User: How does this nanobody sit on its target, a bacterial SiaC family protein?

Target: METIIREDTPKTPFVRLDGEKGFVEIKGRSIPENSVDFYKPLIDWIDQYAKSPQENTVINIQLEYFNTSSSKCILDIFKKLELLHKKGHKVQVNWYYEEDDEDMFEAGEDYQSIINLPFKMIEMEE

Starting nanobody: QVQLVESGGGLVQAGGSLRLSCAASGSTVSDYVMGWYRQAPGKQRELVAVIFDEDLTAYADSVEGRSTISSDNAKNTVYLQLSSLKPEDTAVYYCNAIPKNSILPLRADQYWGQGTQVTVSS

Model: All structures and outcomes here are computed, and none is confirmed by experiment. Numbering is sequential along each chain, not by an antibody scheme. CDR2 lies against the target's helical K72, L75 and K79, CDR3 reaches target Y65, F66 and T68, and the framework meets target D110 and I114.

User: In CDR3, L106 only grazes target D103. How does L106F fare against the starting design?

Model: It is predicted to fare better and becomes the current lead. F106 rests against target Y65, probably gaining from contact between aromatic rings.

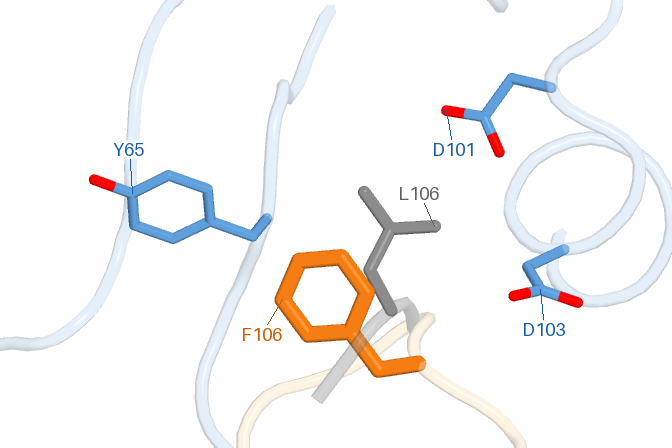
L106F near target Y65, D101 and D103, with the old side chain gray, the new one orange and target residues blue. The close-ups each come from a single predicted structure, whose polar contacts are dashed; the text follows the consensus of the predictions, so the two can differ.

User: L104 in CDR3 touches target F66 and T68 and forms a backbone hydrogen bond with F66. How does L104N change binding?

Model: It sharply erodes predicted binding. N104 holds no lasting contact, and neighboring loop contacts shift. A polar amide seems a poor substitute for leucine's hydrophobic fit.

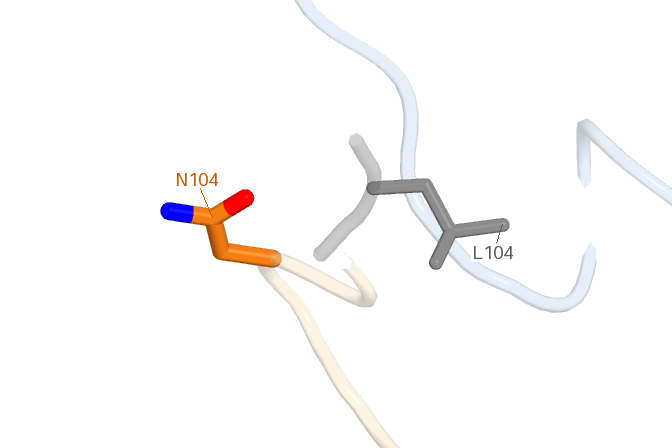
L104N, with the old binder laid onto the new pose and no target residue close enough to draw.

User: Would L104Y, at that same contact with target F66 and T68, make a stronger or weaker binder?

Model: Much weaker, by prediction. Y104 keeps the backbone bond, touches target Y65, F66, D103 and M104, and hydrogen-bonds to D101, but binder F106 loses target Y65. Both replacements disturb neighboring contacts, suggesting that leucine helps arrange the loop.

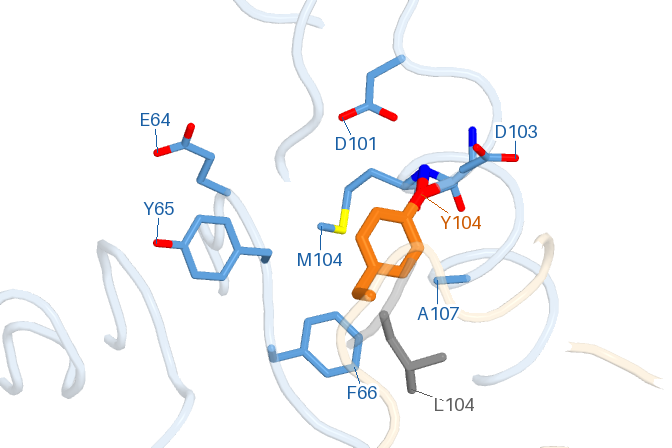
L104Y among target Y65, F66, D101, D103 and M104.

User: Y59 in CDR2 just brushes target S113 and I114. How does Y59H fare against the current lead?

Model: It fares far worse in the predictions. H59 brushes the same residues, while binder I103 loses target N67. These contacts do not explain so large a drop.

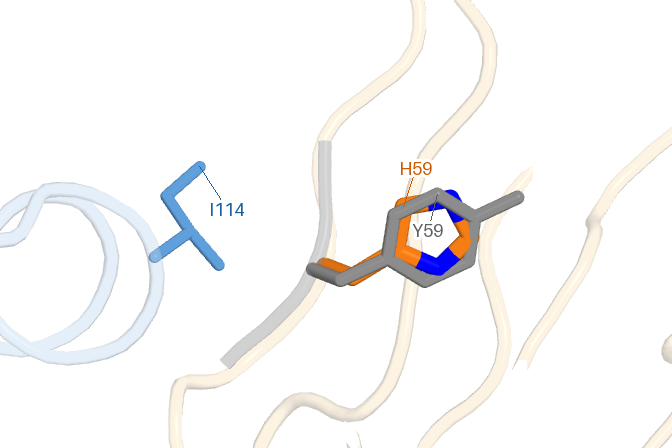
Y59H beside target I114.

User: F52 in CDR2 lies against target S71, K72 and L75. What does F52Q do to binding?

Model: It is expected to erode binding severely, and the nanobody can no longer be placed reliably. Flexible, polar glutamine probably cannot cover the helix as the flat ring does.

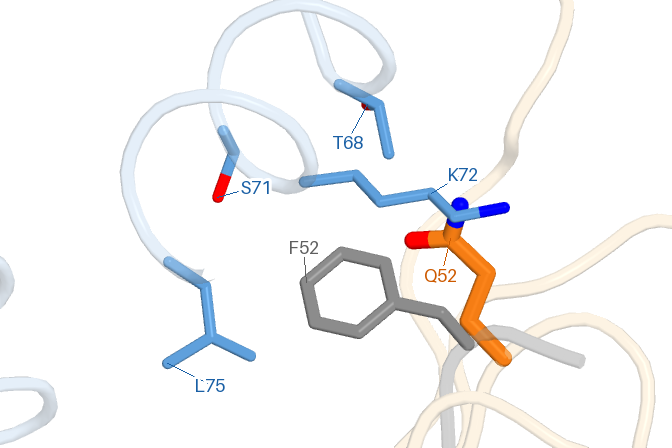
F52Q laid onto the earlier pose, near target T68, S71, K72 and L75.

User: Is the binder stronger or weaker with F52L replacing that ring against target S71, K72 and L75?

Model: Much weaker, as modelled, again with an uncertain placement. Hydrophobicity alone appears insufficient, so the ring's size and shape likely matter.

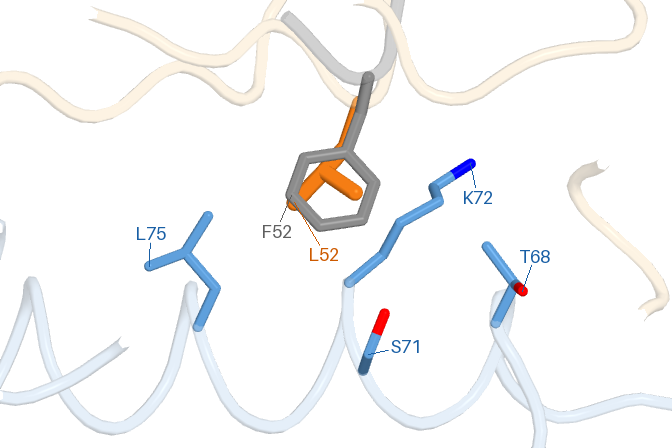
F52L near target T68, S71, K72 and L75.

User: How does F52Y fare on that same patch of helix?

Model: It is predicted to fare better, so the current lead becomes L106F/F52Y. Y52 keeps the ring's contacts and adds a hydrogen bond to target S71, a plausible source of the gain. Binder T57 and F106 also gain backbone bonds to target K79 and F66, respectively, while binder S102 and I103 lose contacts.

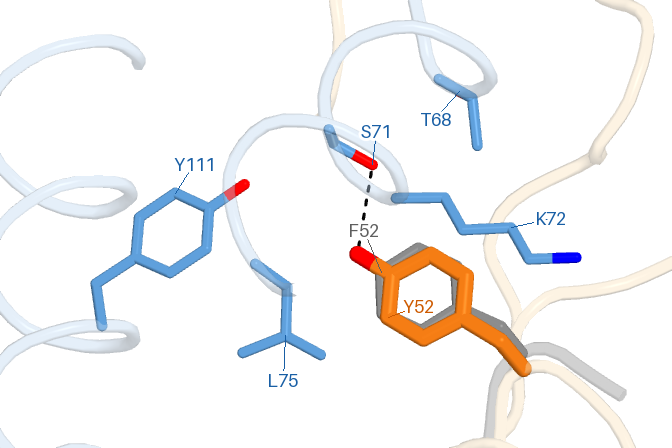
F52Y with target T68, S71, K72, L75 and Y111.

User: A58 in CDR2 nestles against target L75 and I114. How does A58M affect binding?

Model: It greatly erodes predicted binding, leaving no trustworthy model of the complex. Methionine may be too long for a space that suits a methyl group.

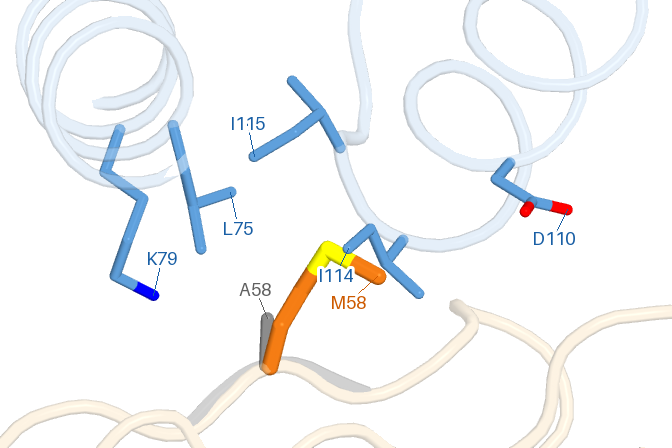
A58M laid onto the earlier pose, near target L75, K79 and I114.

User: Y52 covers target S71, K72 and L75 and hydrogen-bonds to S71. Is Y52N stronger or weaker?

Model: Far weaker in the predictions, with no dependable placement. Asparagine can form hydrogen bonds, but like glutamine and leucine it lacks the ring this position seems to need.

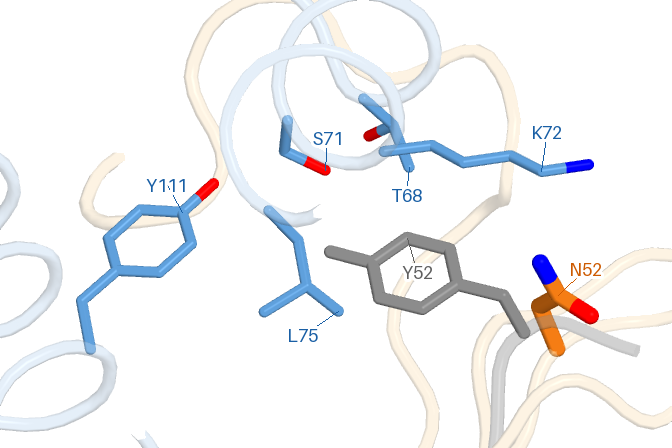
Y52N laid onto the earlier pose, near target S71, K72, L75 and Y111.

User: Back at A58, beside target L75 and I114, how does A58S fare?

Model: It is predicted to fare far worse, and how it would sit is unclear. Even an added hydroxyl may be unwelcome between those hydrophobic side chains.

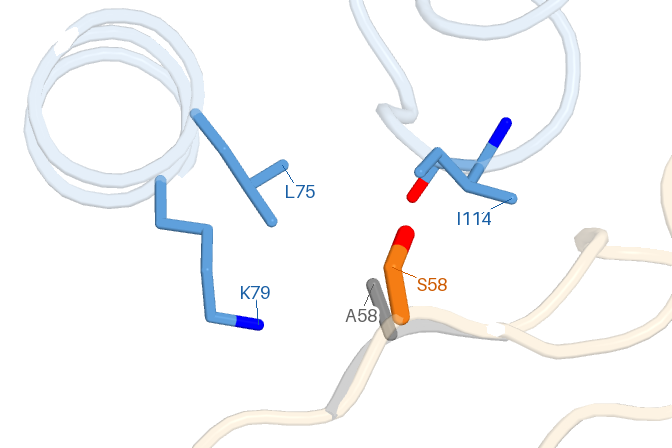
A58S laid onto the earlier pose, near target L75, K79 and I114.

User: S102 in CDR3 makes no consistent target contact in the current lead. How does S102Y change binding?

Model: It markedly erodes computed binding. Y102 forms backbone hydrogen bonds with target T68, but binder F106 loses its bond to target F66 and its contact with T68, and binder R107 leaves target A107. The bulky ring may shift the loop at the expense of more useful contacts.

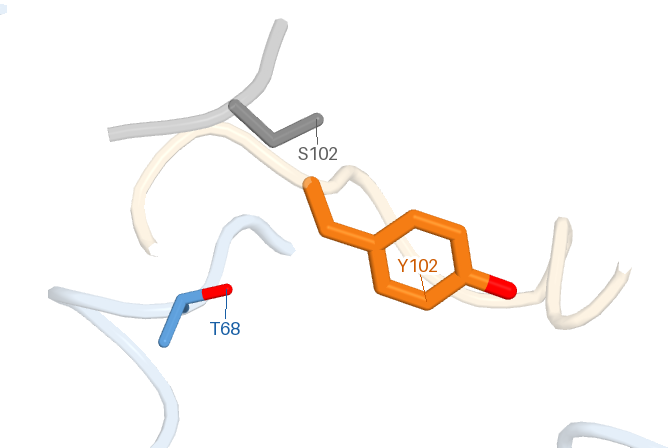
S102Y beside target T68.

User: L56 in CDR2 touches target K72, L75 and K79. Would L56M be stronger or weaker?

Model: Stronger, by prediction, making L106F/F52Y/L56M the current lead. M56 keeps those contacts and also reaches target D76. Its longer, unbranched side chain probably follows the helix surface more closely.

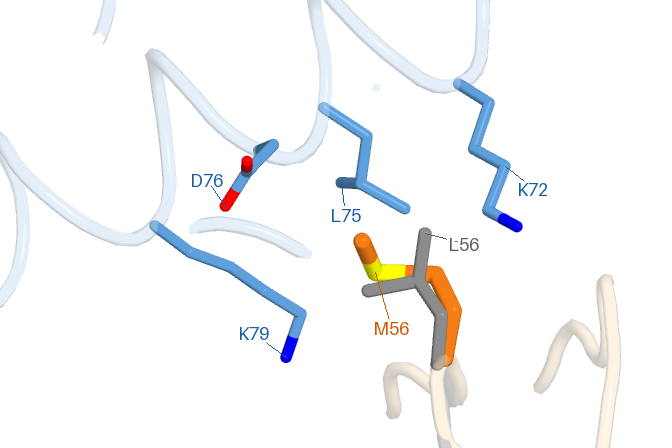
L56M with target K72, L75, D76 and K79.

User: The backbone of P99 in CDR3 hydrogen-bonds to target T68. How does P99A fare?

Model: Far worse, as modelled, with no convincing placement. Alanine has the same backbone carbonyl, so the likely loss is proline's rigidity, which may hold CDR3 in shape.

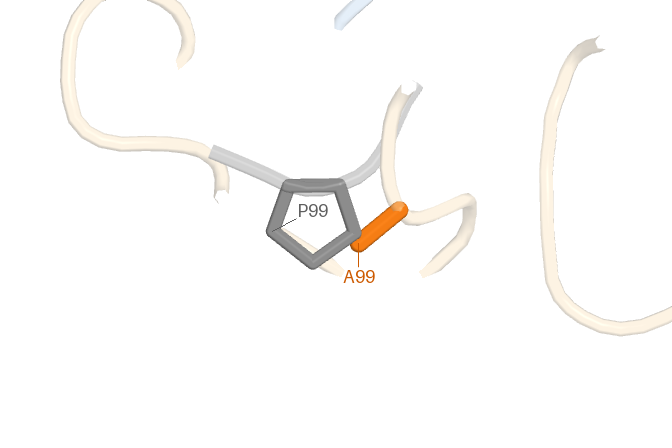
P99A, with no target residue close enough to draw.

User: What does A58T do to binding, where alanine meets target L75 and I114?

Model: It is expected to erode binding heavily, and the complex again becomes uncertain. Methionine, serine and threonine all outsize alanine, which suggests there is little spare room here.

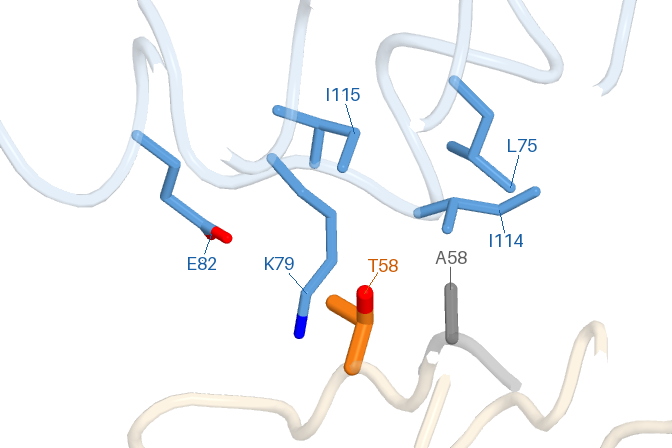
A58T near target L75, K79, E82 and I114.

User: Y59 still only skims target S113 and I114. Is Y59V stronger or weaker?

Model: Neither; predicted binding is comparable, and the current lead stays. V59 skims target I114, binder D61 gains a backbone bond with target S113, and binder A58 loses target L75. A ring seems dispensable here, though why histidine costs so much remains unexplained.

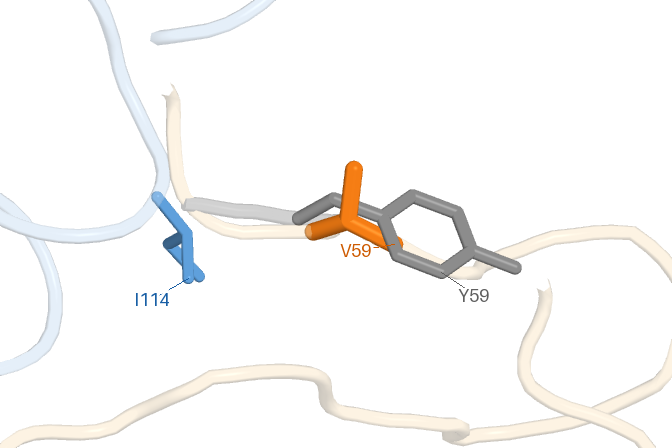
Y59V beside target I114.

User: Which design comes out best overall?

Model: L106F/F52Y/L56M, which is predicted to bind far better than the start, with a confidently modelled interface.

Final nanobody: QVQLVESGGGLVQAGGSLRLSCAASGSTVSDYVMGWYRQAPGKQRELVAVIYDEDMTAYADSVEGRSTISSDNAKNTVYLQLSSLKPEDTAVYYCNAIPKNSILPFRADQYWGQGTQVTVSS

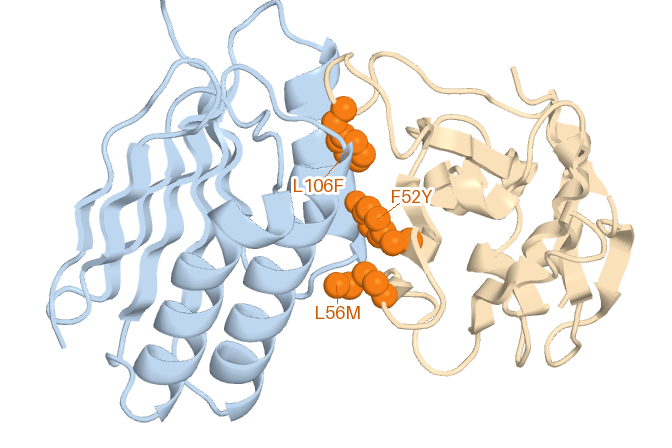
The whole final complex, with the target pale blue, the binder pale orange and side chains that differ from the start as orange spheres.

User: What does this target want from a binder?

Model: In CDR2, the predictions favor an aromatic ring at 52, preferably tyrosine bonding to target S71, flexible methionine at 56 along the helix, and small alanine at 58 against target L75 and I114. In CDR3 they favor proline at 99, leucine at 104, a small residue such as serine at 102, and phenylalanine at 106, which ends up against target F66, T68, S71 and A107.

The modelled interface also includes positions that no trial varies. Binder D53 forms a salt bridge with target K72, and binder R107 pairs with target E106 and D110. Framework Y37 hydrogen-bonds to target D110, and framework L47 touches target I114.

The predictions argue against losing the ring at 52, enlarging 58, removing proline at 99, or using histidine at 59, tyrosine at 102, or asparagine or tyrosine at 104. New contacts appear to help only when the surrounding interface can accommodate them.